The binder covers a mixed surface of helices and loops on its target, a DinB-like domain-containing protein. One part of this surface presents tryptophan, tyrosine and aliphatic side chains, while another is more polar and is lined with histidine, aspartate, asparagine and glutamine.

The target has the sequence: MPTFNPELHAQTLNSERAYFVQPDADPAFTPHIGALVEMLTYARLTTLQAVEGLPEDQLWATAPGFANSIGTLLAHIAAVERVYHVLSFQGRDVTPEDDGAAYWGLTMGKEGTAPARLPTLDELRAELADARAETLRVFAAKDDAWLAEPLGPGWANQHWAWFHVMEDEVNHRGQLRLLRQVLAPEEGG

The starting design is a minibinder of 66 residues: SYENYTPKEAIKILREALRKNKLSFKQAKKLGEKLLGKRVSEIKIILLAQIVLQDFGLDNYDYDDD

In silico complex, binder last:
Amino acid sequence: MPTFNPELHAQTLNSERAYFVQPDADPAFTPHIGALVEMLTYARLTTLQAVEGLPEDQLWATAPGFANSIGTLLAHIAAVERVYHVLSFQGRDVTPEDDGAAYWGLTMGKEGTAPARLPTLDELRAELADARAETLRVFAAKDDAWLAEPLGPGWANQHWAWFHVMEDEVNHRGQLRLLRQVLAPEEGG
Amino acid sequence: SYENYTPKEAIKILREALRKNKLSFKQAKKLGEKLLGKRVSEIKIILLAQIVLQDFGLDNYDYDDD
């Protein structure tokens, strides 16, 4: 099962191979699932790079023009993946009563059960890794035919849903990078 | 009042509404509820609203929290 390795991930991001989706690079996955895995992995690596060295006192800070802190955005990225574990893999809806933490992260703190204490950066990284490990475990048991199956009432299939998990992360990584620049301690920069 | 739109039709209507006016998350969710009624779970209405807001770059604003 693929796991996060910071040195391997840094090598991946800096290599010519980083820009080649190789659907059959890992035989645990069928080709279309393999392509999703490659793209999900790349997006995650860029998220982790974007928070490398982030001071803990900036994690939950906000700034004018930004509705969400970096911590909120990281929690949301993880929560979206966890929500899709329920919707896609388990075939049921999340509820605030049963899945309040995922609901809170999904809505960026507007609904659901807030954590008793705001997570540290290390705790957020660990949750991102744990959510991804579950995704990859289940993907290894699926095939490309499953990707064509509908998600819920028919607005999307499983393939689009897992693309959305990736593209949501890319969008929020962009917001996170801009916010980090605004929060940087050097004035005028 | 509730409408009898499919999720694909509701996405189109939400996108057109956002093209004309900025909507908050609460406003987008409320419009999704109106279009889909109780035939679609709350979580799926939330996901739909967030997807459409993200498509228009409006997911980093929440005018109703002001």

In this design, the binder's first helix rests against target Trp155, and its third helix runs across the site from target Asp93 and Val94, past Leu106, to Asn171. The binder loop that follows uses Asp59 and Asn60 to form hydrogen bonds with the target. All structures and effects described here are computed, and none has been confirmed by experiment. Each mutant is made from the current lead, the best design up to that point, which at first is the starting design.

The first mutant changes Lys29 to Glu, Gln50 to Met and Asp62 to Leu. Lys29, in the second helix, has no stable contact with the target; Gln50, in the third, hydrogen bonds to the backbone of target Leu106; and Asp62, in the C-terminal loop, grazes target Lys110. The prediction is that these mutations may render the binder far less potent than the current lead. The mutant cannot be placed reliably on the target. Methionine cannot reproduce the glutamine's hydrogen bond, which is one plausible cause, but the three mutations are not separated.

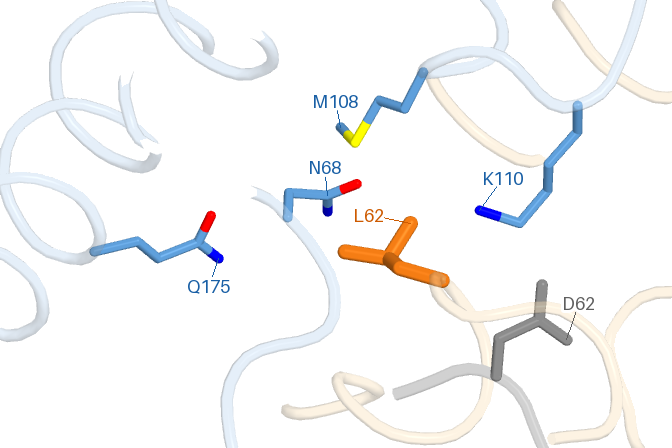
Asp62 to Leu, with the old side chain in gray, the new one in orange, and target Asn68, Met108, Lys110 and Gln175 in blue. Only one of the repeated predictions is pictured each time, with dashes for its possible hydrogen bonds; the discussion ignores those that don't recur across predictions.

The second mutant changes three loop residues: Glu3 to Lys, Lys22 to Pro and Asp62 to Tyr. Of these, only Asp62 reaches the target, through its slight contact with Lys110. The computed verdict is neutral, and the starting design remains the lead. None of the new residues engages the target consistently, and binder Leu47 loses its packing against target Tyr84. These substitutions are probably tolerated because they lie away from the core of the interface.

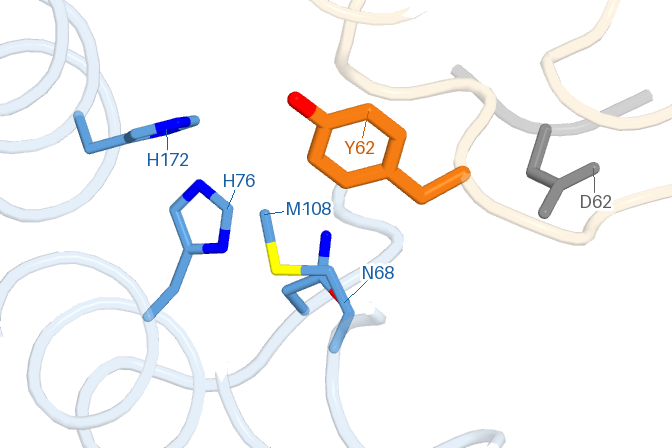
Asp62 to Tyr, shown with target Asn68, His76, Met108 and His172.

The next mutant combines Tyr5 to Lys with Pro7 to Ile. Tyr5 lies in the N-terminal loop without a regular partner on the target, whereas Pro7, in the first helix, rests on target Trp155. Relative to the current lead, the pair makes the design a better predicted binder, and both mutations are carried forward. Ile7 lies against the same tryptophan, and Lys5 makes no lasting contact. A branched aliphatic side chain suits an indole ring, but the contacts do not explain the gain or show which mutation provides it.

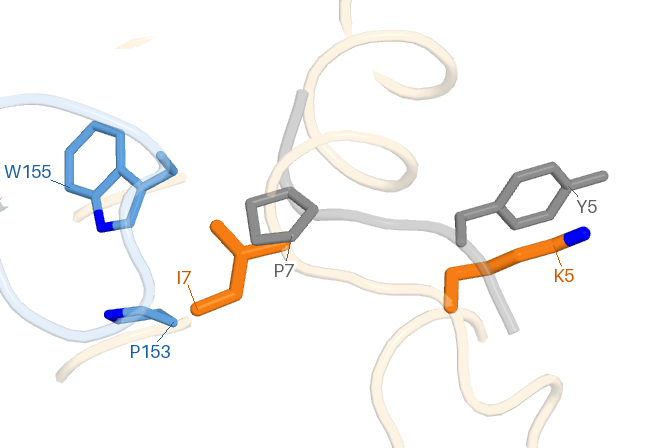
Pro7 to Ile and Tyr5 to Lys, shown with target Pro153 and Trp155.

Gln50 to Ser alters only the residue that bonds to the backbone of target Leu106. As modelled, it may leave the binder far less potent than the current lead, and no well-defined complex emerges. Serine is polar but much shorter than glutamine, so it probably cannot span the distance from the helix to the target main chain.

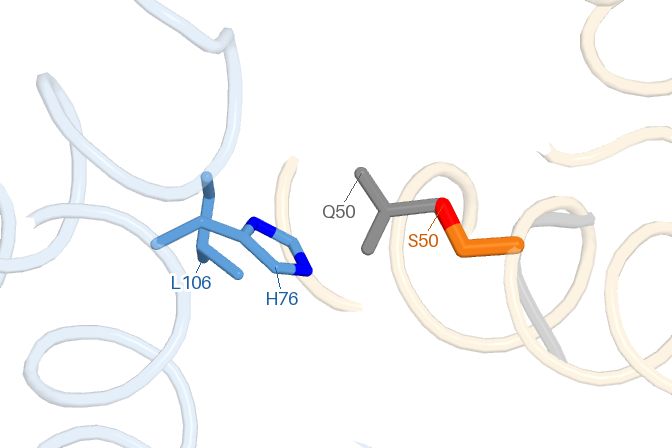
Gln50 to Ser, shown with target His76 and Leu106.

In the C-terminal loop, Asp59 to Gln is paired with Tyr63 to Lys. Asp59 hydrogen bonds to target Asn171 and Gln175, and Tyr63 brushes target Met108 and Lys110. The predicted verdict is a large loss, and the binding mode becomes uncertain. A carboxylate is a good acceptor for two neighbouring amides, and a longer, neutral glutamine may disturb that arrangement, although removal of the tyrosine could also be responsible.

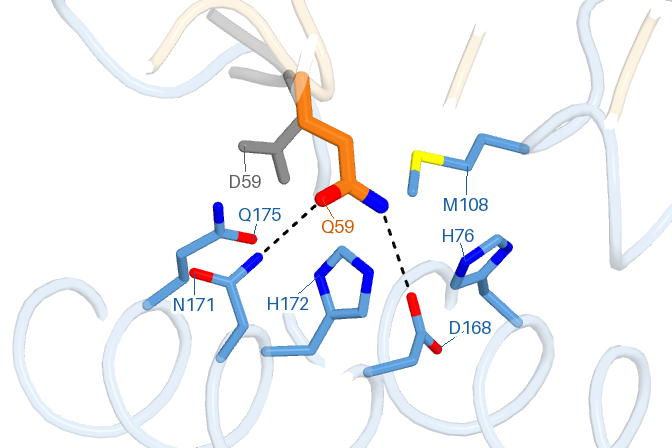
Asp59 to Gln, shown with target residues including Asn171, His172 and Gln175.

Another mutant makes three changes in the third helix: Glu42 to Met, Lys44 to His and Leu47 to Tyr. In the lead, Glu42 sits near the similarly charged target Glu111, Lys44 forms a salt bridge with target Asp93, and Leu47 lies against target Val83 and Leu106. Relative to the current lead, the combination gives a far poorer predicted binder. There is no dependable structure from which to read new contacts. Tyrosine may be too bulky for the space that leucine fills, but either of the other mutations could account for the result.

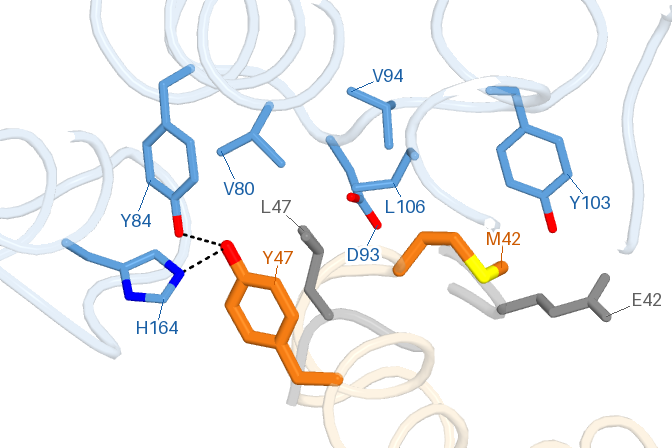
Leu47 to Tyr and Glu42 to Met, shown with target residues including Tyr84, Asp93, Tyr103 and Leu106.

Gln50 to Phe and Gln54 to Ser affect successive turns of the same helix, where Gln50 bonds to the target Leu106 backbone and Gln54 leans on target Asn171. Together they are expected to render the binder far less potent than the current lead. The mutant has no settled position on the target. The phenylalanine side chain cannot replace the amide's hydrogen bond, which fits the earlier results at position 50, though Ser54 may also contribute.

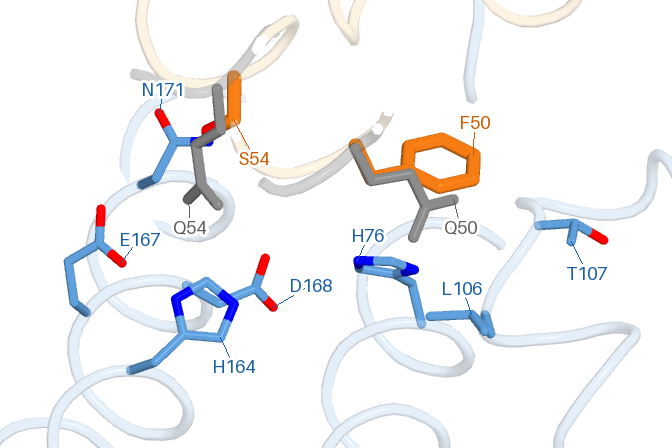
Gln50 to Phe and Gln54 to Ser, shown with target residues including His76, Leu106, Asp168 and Asn171.

Glu42 to Ile replaces the acidic residue at the start of the third helix, close to target Glu111. The computed verdict is a large loss, with no reliable bound arrangement. The lead's contacts do not explain this, since removing one of two nearby negative charges would ordinarily help. One possibility is that the binder itself benefits from an acidic residue here, as such residues often stabilize the first turn of a helix.

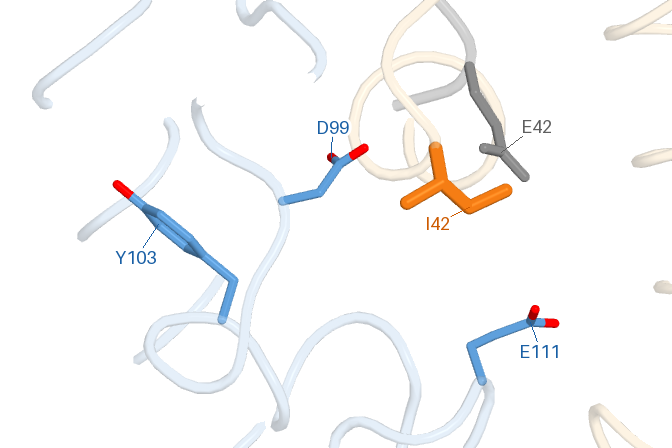
Glu42 to Ile, shown with target Asp99, Tyr103 and Glu111.

Gln50 to Tyr puts a phenol in place of the amide that bonds to the target Leu106 backbone. Relative to the current lead, this makes the design a poorer binder in the prediction. Tyr50 finds no consistent partner, and a new hydrogen bond between binder Gln54 and target Asp168 does not make up the difference. Since both a short and a long hydroxyl-bearing side chain fall short, position 50 seems to depend on the particular reach and geometry of glutamine.

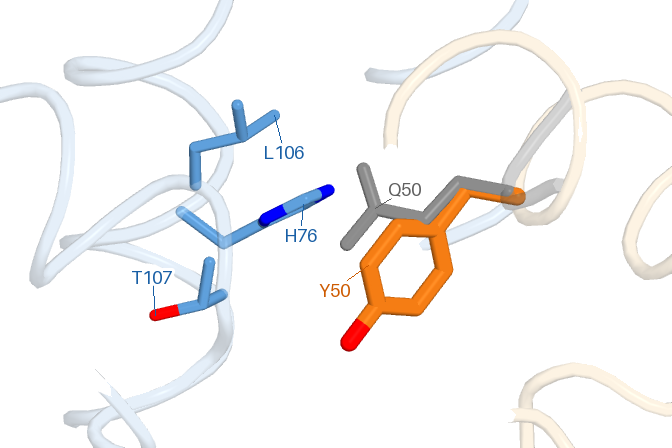
Gln50 to Tyr, shown with target His76, Leu106 and Thr107.

Lys44 to Met exchanges the salt-bridge partner of target Asp93 for an uncharged side chain of similar length. The prediction suggests that it may render the binder more potent than the current lead, and the mutant becomes the new lead. Met44 fits against target Leu87, Asp93, Pro153 and Trp155. Binder Ser41 trades its packing against target Asp93 for a backbone hydrogen bond to it, binder Gln54 gains a hydrogen bond to target Asp168, and binder Leu47 loses contact with target Val83. The surroundings of position 44 are largely nonpolar, so a flexible hydrophobic side chain probably gains more there than a salt bridge that competes with water.

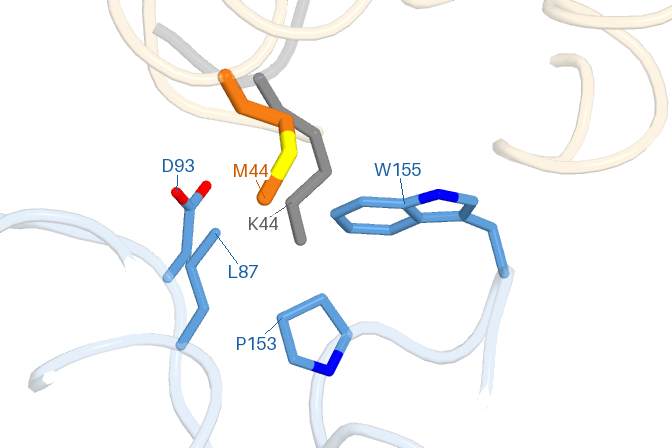
Lys44 to Met, shown with target Leu87, Asp93, Pro153 and Trp155.

Gln54 to Lys changes a residue that now hydrogen bonds to target Asp168 and His172. The modelled verdict is neutral, and the lead is unchanged. Lys54 forms a salt bridge with target Asp168, hydrogen bonds to target His76 and His172, and lies against Asp168 and His172. Elsewhere, binder Asp55 is no longer near the like charge of target Glu167, but binder Ile43 and Ile51 lose their packing against target Leu106 and His164, respectively. The polar gains and packing losses may roughly cancel.

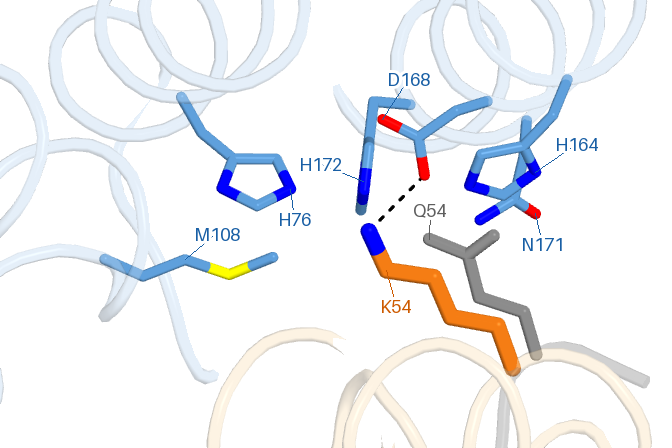
Gln54 to Lys, shown with target residues including His76, Asp168 and His172.

Gln54 to Met is next combined with Asp64 to Phe. Gln54 bonds to target Asp168 and His172, while Asp64, near the binder's C-terminus, only skims target Lys110. Relative to the current lead, the result is a roughly equivalent predicted binder, and neither mutation is kept. Met54 lies against target Glu167 and Asn171, and Phe64 has no persistent contact. Packing may therefore be able to stand in for hydrogen bonding at position 54.

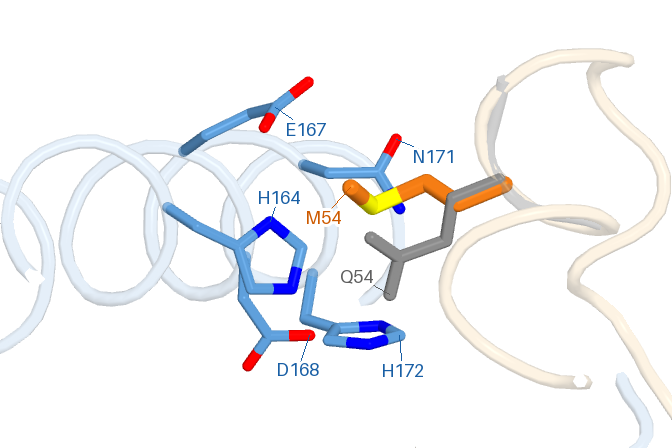
Gln54 to Met, shown with target His164, Glu167, Asp168, Asn171 and His172.

A further mutant combines Ile7 to Pro, Lys29 to Asn and Gln54 to Lys. In the lead, Ile7 rests on target Pro153 and Trp155, Lys29 makes marginal contact with target Glu111, and Gln54 bonds to target Asp168 and His172. These mutations are predicted to render the binder more potent than the current lead, and all three are carried forward. Pro7 retains the contact with Trp155, Asn29 has no regular partner, and Lys54 again bridges to Asp168 and bonds to His76 and His172 of the target. Binder Leu47 now reaches target Trp155, and binder Asp64 bonds to the backbone of target Glu111, despite approaching its negative charge. Binder Met44, Ile46 and Ile51 lose contact with target Leu87, Tyr103 and His164, respectively. Because Lys54 alone is neutral, the gain presumably comes from the other mutations or from the combination.

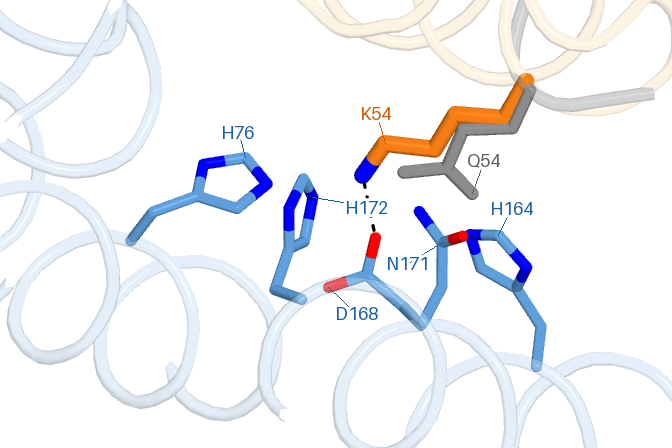
Gln54 to Lys, shown with target His76, His164, Asp168, Asn171 and His172.

Leu18 to Val, Glu42 to Asp and Lys54 to Gln are then introduced together. Leu18, in the first helix, makes no sustained target contact; Glu42 now forms a salt bridge with target Lys110; and Lys54 engages target His76, Asp168 and His172. The computed verdict is neutral, so the lead stands. Neither Val18 nor Asp42 holds a contact, while Gln54 bonds to target Asp168 and leans on Asn171. Binder Ile51 regains target His164, and binder Asp55 again nears target Glu167. The result suggests that neither salt bridge is essential, and it is compatible with acidity at position 42 mattering more than any one contact.

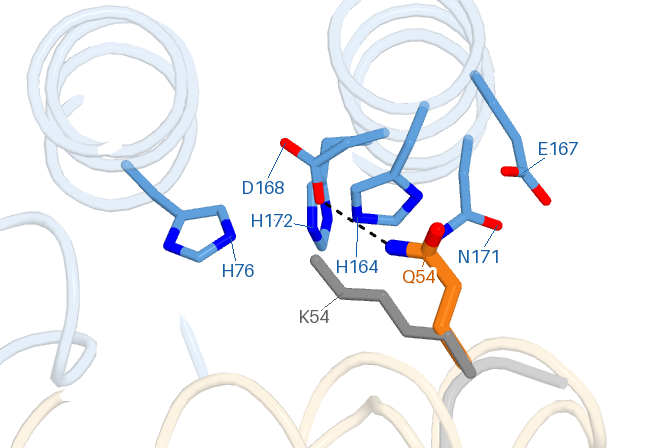
Lys54 to Gln, shown with target residues including His76, Asp168, Asn171 and His172.

Asp62 to Phe alters a loop residue that, in this lead, lightly touches target Ala67. Relative to the current lead, it makes the design a poorer predicted binder and is not retained. Phe62 settles against target Met108, but binder Asn60 and Asp64 lose their hydrogen bonds to the backbone of target Ala67 and Glu111, respectively, and Asp64 leaves the vicinity of the Glu111 charge. The new packing may pull the loop out of position. This would fit the earlier neutral mutant containing Tyr62, whose ring takes up no stable contact.

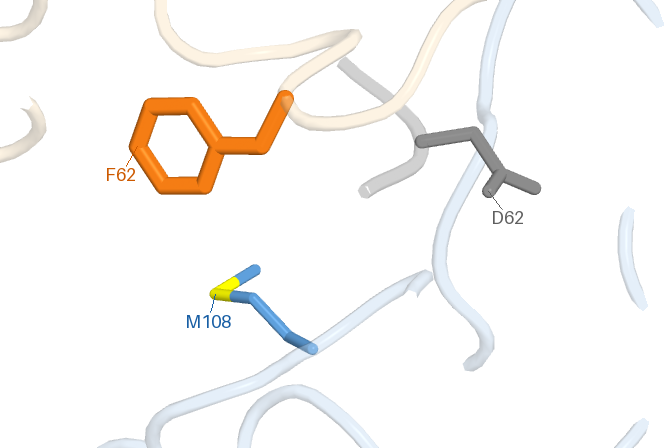
Asp62 to Phe, shown with target Met108.

The best design overall is thus the lead produced by Ile7 to Pro, Lys29 to Asn and Gln54 to Lys. With Pro7 restored, it differs from the start by Tyr5 to Lys, Lys29 to Asn, Lys44 to Met and Gln54 to Lys. It is predicted to bind far better than the starting design, and its interface is modelled with confidence.

Its sequence is: SYENKTPKEAIKILREALRKNKLSFKQANKLGEKLLGKRVSEIMIILLAQIVLKDFGLDNYDYDDD

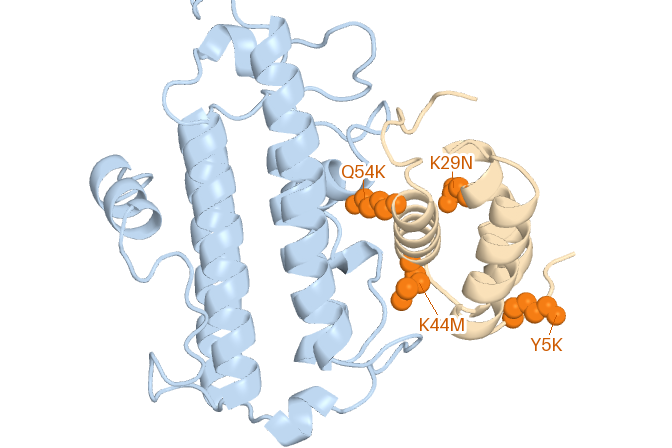
The whole final complex, with the target in pale blue, the binder in pale orange and the side chains that differ from the start as orange spheres.

Taken together, the predictions favor a binder that joins hydrophobic packing around target Trp155 to well-placed hydrogen bonds across the rest of the site. Binder Pro7, Lys8, Ile11, Met44, Leu47, Leu48 and Ile51 gather around that tryptophan, and Ile43 covers target Val94 and Leu106. Methionine in place of lysine at position 44 is the one gain traced to a single mutation. Among polar positions, the clearest preference is for glutamine at 50, reaching the target Leu106 backbone. An acidic residue is favored at 42 and, on less direct evidence, so are leucine at 47 and the aspartate at 59 that faces target Asn171 and Gln175. Position 54 is more permissive, accommodating lysine, glutamine or methionine. The predictions argue against shortening Gln50 or making it aromatic, against isoleucine at 42, and against adding hydrophobic contact in the C-terminal loop at the expense of the hydrogen bonds that Asn60 and Asp64 make to the target backbone.